# Minibinder mutations against a CSN8/PSMD8/EIF3K domain-containing protein

The target was a CSN8/PSMD8/EIF3K domain-containing protein from Endopterygota.

Target sequence: MAEAMKQTVGSMLKGIERYNPDNLPTLERYVEVQSRENSYDLEANLAVLKLYQFNPLSFNIDITCQILLKALTNLPHTDFILCKCLLYDKQKKSKEI

Starting binder: SIMEEIREKAQEALEAAQNGAGRSVLLKKMKALIKVAKESDDKDLRELAKLAKKIRKKLKKAKKSEQKKVVKQVKQVTMAVLDKVEELSQ

Co-folded model of the target and the binder:
């Protein structure tokens, strides 16, 4: 099913559409599909984390853990560093408020 | 700095849109953002300023039935600017 979702997900990541929180249910389902089908789409996963950054009430820890685990188990390890940076920026801004 | 001014104007525009500010207020906040962002040394910020200008034109012309959709686009473009500013601040 990941192949059928790639076209829809791709359109959700073009331009400023990637900041549209209405896309979260579909993008989160795509994260779950990656875990089940052993596929990996870092661009889509980073978009989910960025949406959580701009929409904190939509944060989903289970999805976040799936994203982090997938990034950690794939090469290159720079993917995991990128995911961590997005989470640290969220935590840092929250403490400063 | 020019980057901090861009961040400030983008935050103001985003907050106005999120808080349901009237069209006149939102058009003013977007104009201020566009003015500073189009002078950026960064190509992507200049492209976002061009897009924000197109969206501002849509907001100015929007019928009442279209305003919610266009305001959503205002939120999206201001978030894109903020995201880019954060990237460049590293």
């Amino acid at each position: 099913m990941a192949e059928a979702m790639k076209q829809t997900v791709g359109s959700m990541l073009k331009g400023i559409e990637r900041y549209n929180p209405d896309n979260l249910p579909t993008l989160e389902r795509y994260v779950e599909v990656q875990s089940r089908e052993n596929s990996y789409d870092l661009e889509a996963n980073l978009a989910v984390l960025k949406l959580y950054q701009f929409n904190p009430l939509s944060f989903n820890i289970d999805i976040t853990c799936q994203i982090l685990l997938k990034a950690l188990t794939n090469l290159p390890h720079t993917d995991f560093i990128l995911c961590k940076c997005l989470l640290y920026d969220k935590q840092k801004k929250s403490k400063e408020i | 700095s020019i980057m901090e001014e861009i961040r400030e104007k983008a935050q103001e525009a985003l907050e106005a849109a999120q808080n349901g500010a009237g069209r006149s207020v939102l058009l003013k906040k977007m104009k201020a953002l566009i003015k500073v962002a189009k002078e950026s040394d960064d190509k992507d910020l200049r492209e976002l300023a061009k897009l924000a200008k197109k969206i501002r034109k849509k907001l100015k012309k929007a019928k009442k039935s279209e305003q919610k959709k266009v305001v959503k686009q205002v939120k999206q473009v201001t978030m894109a600017v903020l995201d880019k500013v954060e990237e460049l601040s590293q």

All structures were modeled, and the binding outcomes were predicted from them rather than measured.

## Step 1: K72S/E86R

On binder helix 4, K72 hydrogen-bonded to target N20 and formed a salt bridge with D22, while E86 sat near the target's like-charged D89. The K72S/E86R variant was dropped, as it was predicted to bind worse. S72 only grazed N20, and R86 faced another positive charge, target K50. Lost polar contacts, new repulsion or both could explain this.

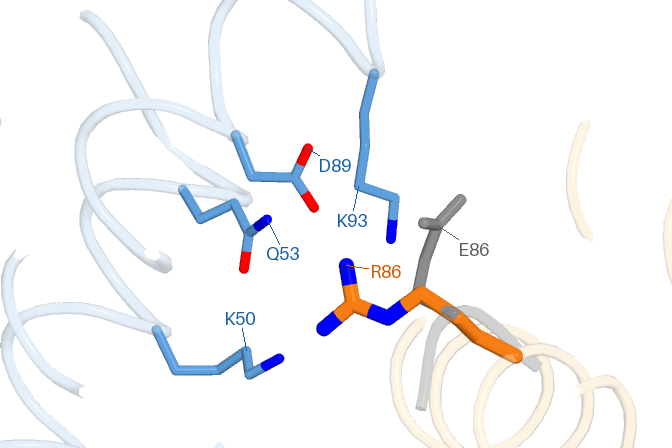
E86R with target K50, Q53, D89 and K93 (old side chain gray, new one orange, target residues blue). Only one of the repeated predictions is pictured each time, with dashes for its possible hydrogen bonds; the description keeps to bonds found in a majority of the models.

## Step 2: L48F/L82M

Binder L48, on helix 3, brushed target I16, and L82, on helix 4, rested against target F54. It seemed that L48F/L82M left predicted affinity about where it was, so neither mutation was kept. F48 made fuller contact with I16 and M82 stayed against F54, with no evident net benefit.

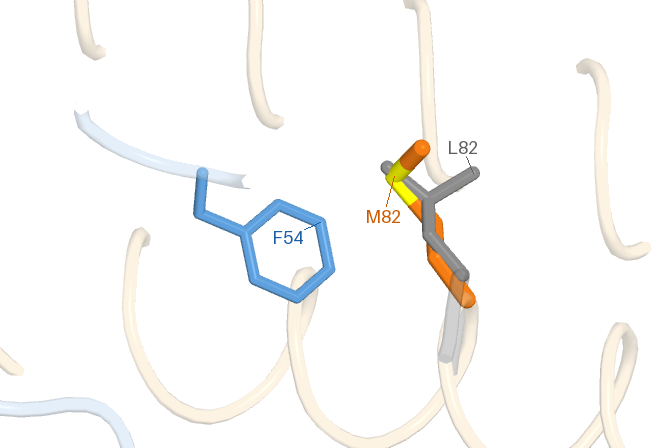
L82M beside target F54.

## Step 3: Q76R/M79Y

On binder helix 4, Q76 lay against target I16, Y19 and N20, and M79 against Y19 and F54. Under Q76R/M79Y, predicted binding was far worse, and the pair was discarded. The binder could not be placed reliably. Either larger side chain might have crowded this patch.

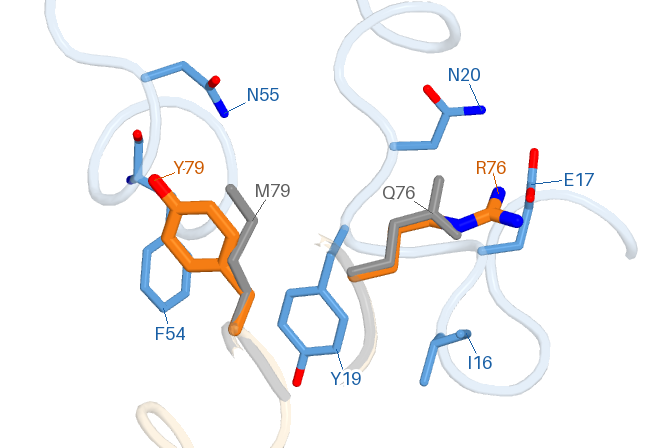
Q76R/M79Y overlaid on the earlier pose, with target I16, Y19, N20 and F54.

## Step 4: M79Q

This step changed only binder M79, the neighbor of target Y19 and F54. With M79Q applied, predicted binding was greatly reduced, so methionine stayed. No dependable complex emerged. Glutamine is similar in size but polar, which suggested that the two aromatic rings needed a hydrophobic partner.

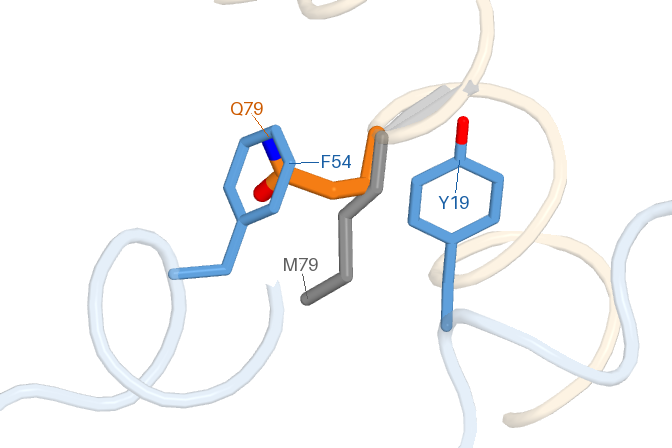
M79Q overlaid on the earlier pose, with target Y19 and F54.

## Step 5: Q18R/L82M

Binder Q18, on helix 1, had no lasting target contact, while L82 touched target F54. Predicted affinity improved with Q18R/L82M, which became the working design. R18 hydrogen-bonded to the backbone of F54, and M82 kept the contact leucine had made. Arginine's long reach plausibly helped, since L82M had brought no gain alongside L48F, but neither mutation was tested alone.

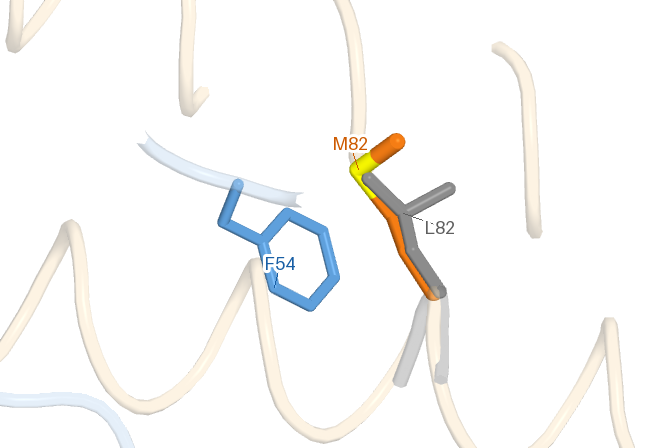
L82M next to target F54.

## Step 6: R18L/Q73S

Binder R18 bonded to the backbone of target F54, and Q73, on helix 4, skimmed target I16. R18L/Q73S was strongly unfavorable for predicted binding and was not kept. The binder's placement became uncertain. Leucine's side chain cannot donate arginine's hydrogen bond, a possible cause, though Q73S may have contributed.

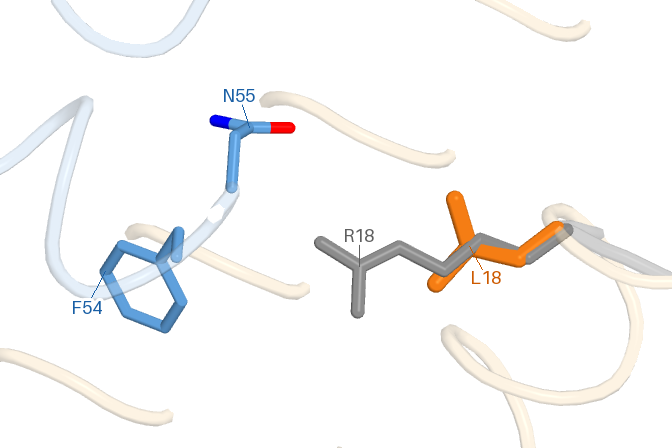
R18L overlaid on the earlier pose, with target F54 and N55.

## Step 7: D42S/Q76D

D42 sat in a binder loop without a regular target partner, whereas Q76 touched target I16, Y19 and N20. The D42S/Q76D variant was dropped, being predicted to bind far worse. Its contacts could not be assigned with confidence. A short, charged aspartate may have suited the partly hydrophobic patch poorly, but the loop mutation could not be ruled out.

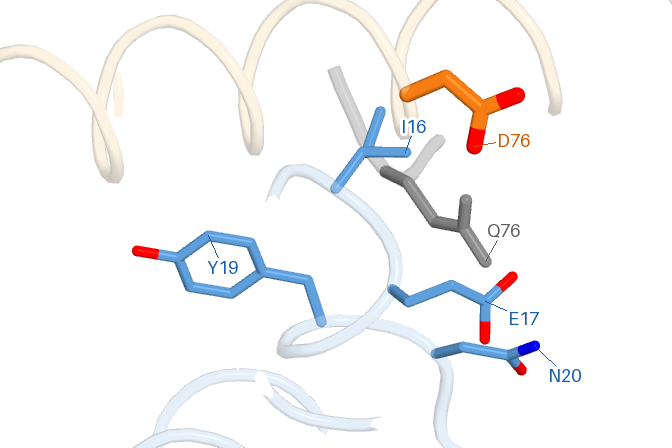
Q76D with target I16, E17, Y19 and N20.

## Step 8: E15R

Binder E15, on helix 1, made no consistent contact with the target. It seemed that E15R left predicted affinity much lower, and the working design stood. No reliable bound arrangement was found, and the earlier contacts did not explain the loss.

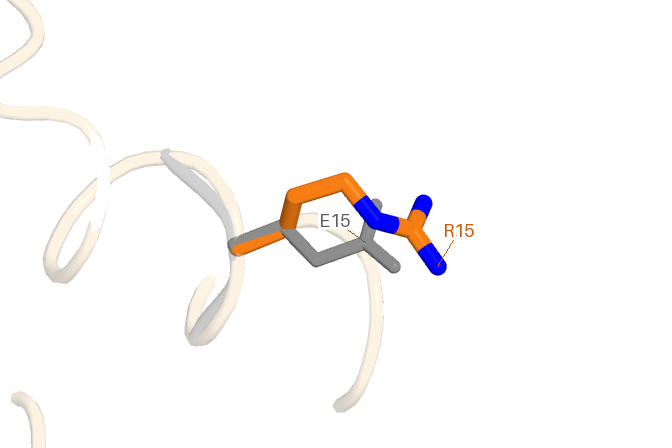
E15R overlaid on the earlier pose, with no target residue close enough to draw.

## Step 9: Q76L

Binder Q76, lying against target I16, Y19 and N20, was now mutated alone. Under Q76L, predicted binding was better, and the mutation joined the working design. L76 touched the same residues. A nonpolar side chain probably matched I16 and the Y19 ring better, avoiding the cost of stripping water from an amide.

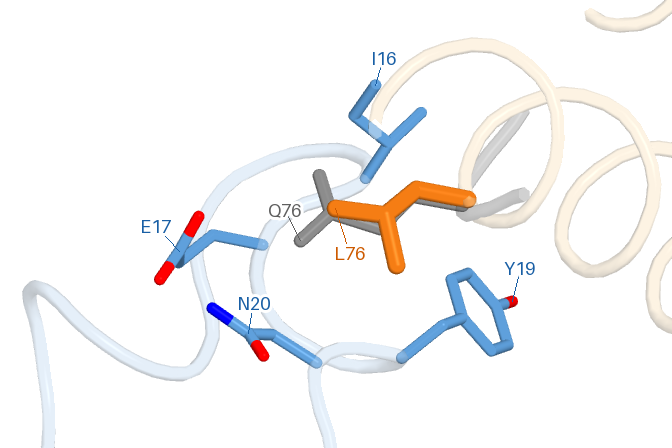
Q76L with target I16, E17, Y19 and N20.

## Step 10: M79W

Binder M79 nestled against target Y19 and F54. With M79W applied, predicted binding was sharply reduced, and the mutation was rejected. The modeled complex was unreliable. Taken with the glutamine and tyrosine variants, this suggested a need for a side chain that was slim and flexible as well as hydrophobic.

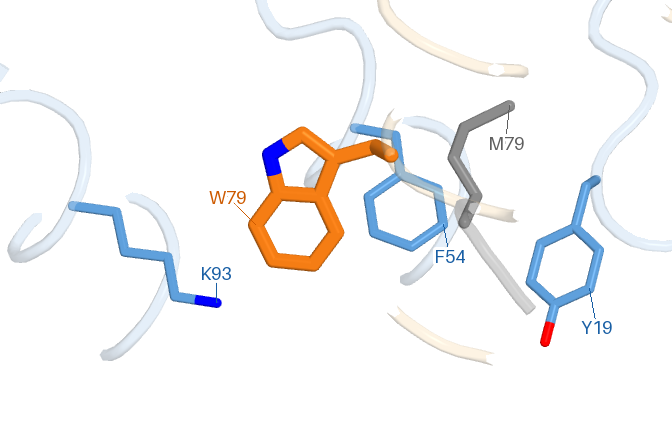
M79W with target Y19, F54 and K93.

## Step 11: D83E

Binder D83, on helix 4, hydrogen-bonded to target Y19, formed a salt bridge with K50 and touched F54. Predicted affinity with D83E was greatly diminished versus the working design, so aspartate stayed. The binder had no well-defined position. Glutamate keeps the charge, so its extra methylene probably upset a close geometric fit.

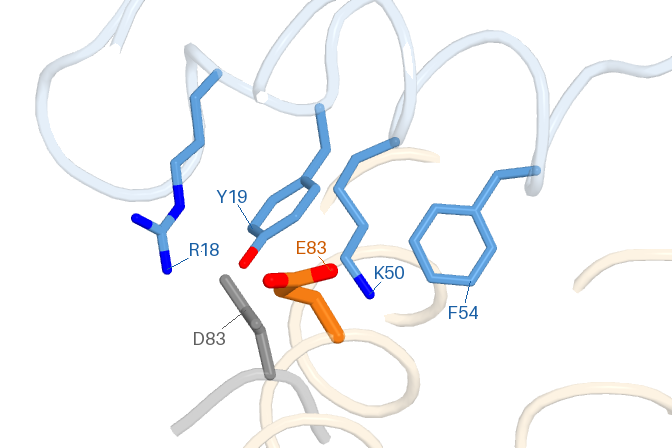
D83E with the target's R18, Y19, K50 and F54.

## Step 12: K72Q

Binder K72 made a hydrogen bond to target N20 and a salt bridge to D22. K72Q was highly unfavorable for predicted binding and was set aside. No trustworthy interface was obtained. Glutamine, like the earlier serine, can hydrogen-bond but is uncharged, which pointed to the importance of the salt bridge.

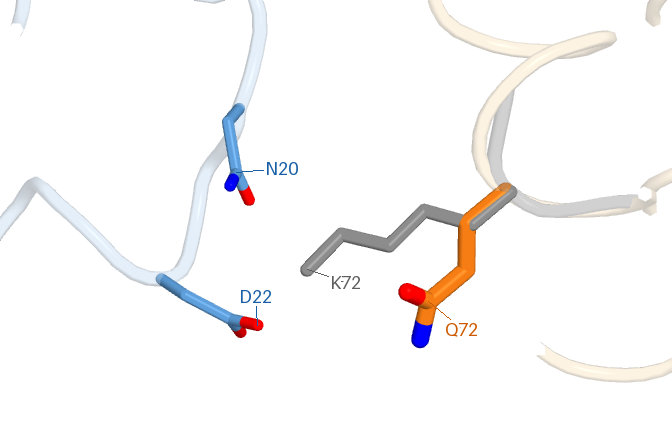
K72Q overlaid on the earlier pose, with target N20 and D22.

## Step 13: V77F/D83N

On binder helix 4, V77 touched target I16, and D83 engaged Y19, K50 and F54. The V77F/D83N variant was predicted to bind far worse and was dropped. How it would sit on the target was unclear. Asparagine lacks the charge to pair with K50, and phenylalanine may have crowded I16; the effects were not separated.

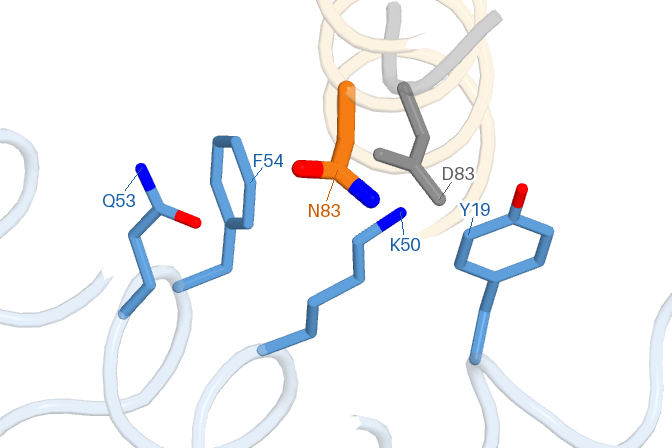
D83N with target Y19, K50, Q53 and F54.

## Step 14: Q11K/L51E

Binder Q11, on helix 1, had no persistent target contact, and L51, on helix 3, leaned on target I16. It seemed that Q11K/L51E left predicted affinity higher, and both mutations entered the working design. K11 still lacked a steady partner, and E51 still lay against I16. These contacts did not explain the gain or show which mutation supplied it.

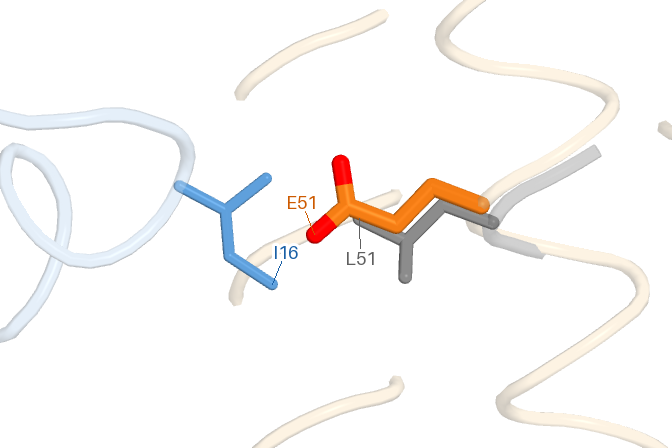
L51E beside target I16.

## Step 15: D83W

Binder D83 still made its polar links to target Y19 and K50, next to F54. Under D83W, predicted binding was far worse, and the working design was unchanged. No convincing complex resulted. Tryptophan removes the charge and adds bulk, so the loss fitted a need for a short acid here.

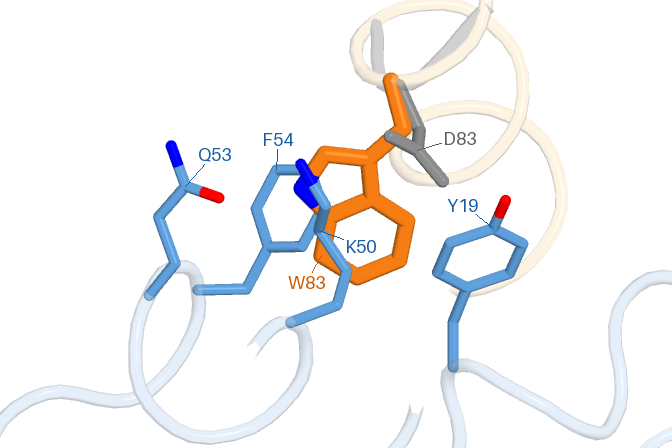
D83W overlaid on the earlier pose, with target Y19, K50, Q53 and F54.

## Step 16: R18W/A80M

Binder R18 hydrogen-bonded to the target backbone at F54, and A80, on helix 4, sat against target Y19. With R18W/A80M applied, predicted binding was severely reduced, and neither was kept. The new contacts were too uncertain to read. Tryptophan may have lost the backbone bond, or methionine may have overfilled the space beside Y19.

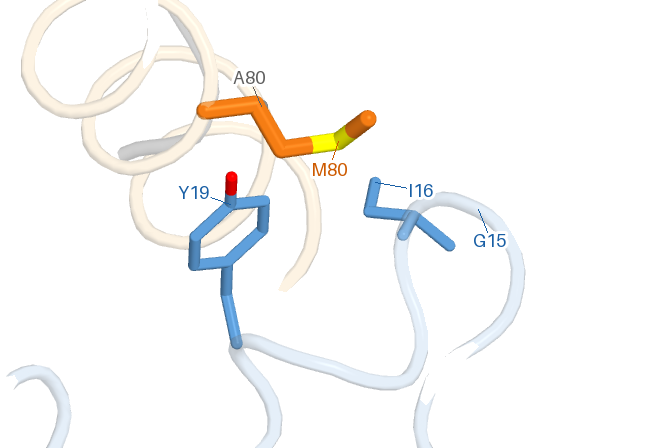
A80M with target G15, I16 and Y19.

## Step 17: E15R

Binder E15, still without a stable target contact, was mutated again in a working design that had since gained Q76L and Q11K/L51E. Predicted affinity was roughly retained with E15R, which was not adopted. R15 hydrogen-bonded to the backbone of target E96, and binder K11 also met E96, without a net gain. The contrast with step 8 suggested that the effect depended on the surrounding sequence.

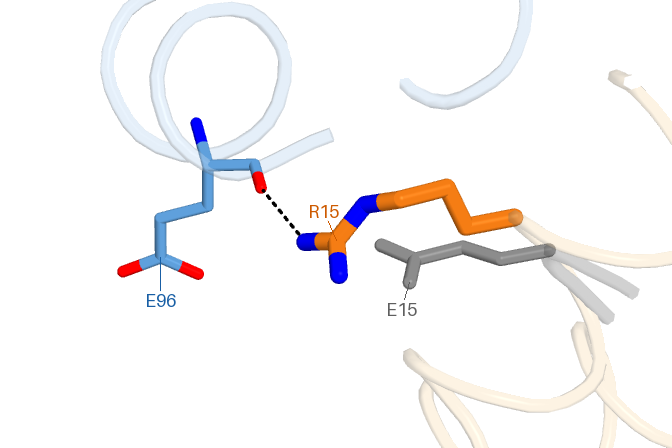
E15R with target E96.

## Step 18: E47D

Binder E47, on helix 3, had no sustained contact with the target. E47D was about neutral for predicted binding and was not carried forward. D47 likewise found no partner, so shortening this acid probably changed little at the interface.

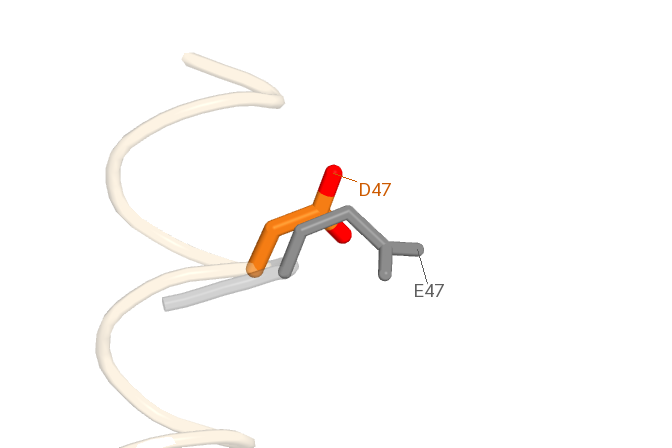
E47D, with no target residue near enough to draw.

## The final design and what the target favored

The best design came from step 14 and carried Q11K/Q18R/L51E/Q76L/L82M. It was predicted to bind far better than the starting binder, and its interface was modeled with confidence.

Final binder: SIMEEIREKAKEALEAARNGAGRSVLLKKMKALIKVAKESDDKDLRELAKEAKKIRKKLKKAKKSEQKKVVKQVKLVTMAVMDKVEELSQ

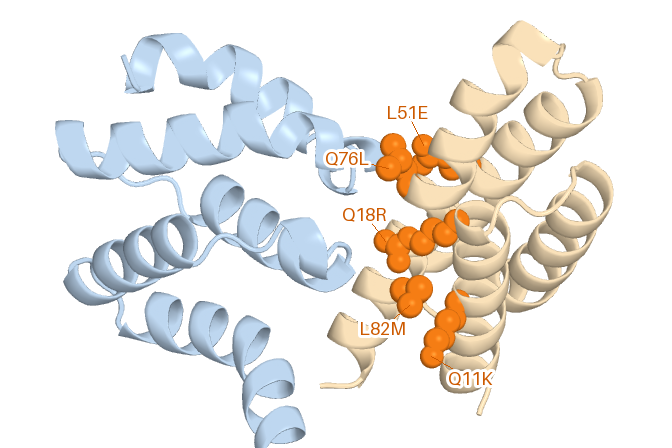
The final complex, with the target pale blue, the binder pale orange and side chains that differ from the start as orange spheres.

The predictions favored an interface carried by binder helix 4, with a hydrophobic center over target I16, Y19 and F54. Leucine suited position 76, and methionine outperformed both glutamine and tryptophan at 79. Position 82 appeared to accept leucine or methionine. Small residues seemed safest at 77 and 80, although larger ones were tried only alongside other mutations.

Around that center, the predictions favored a positive charge at binder position 72, facing target N20 and D22, and specifically aspartate at 83, facing Y19 and K50. Arginine at binder position 18 reached the F54 backbone and probably helped. In the final model, binder E51 lay against target I16, while E86 formed a salt bridge with target K50 and a hydrogen bond with Q53, supporting an acid at 86.

By these predictions, the changes to avoid were neutralizing binder K72, lengthening or enlarging D83, and putting a polar or bulky aromatic residue at 79. Paired mutations also argued, less directly, against charge at 76, neutralizing D83 and replacing binder R18.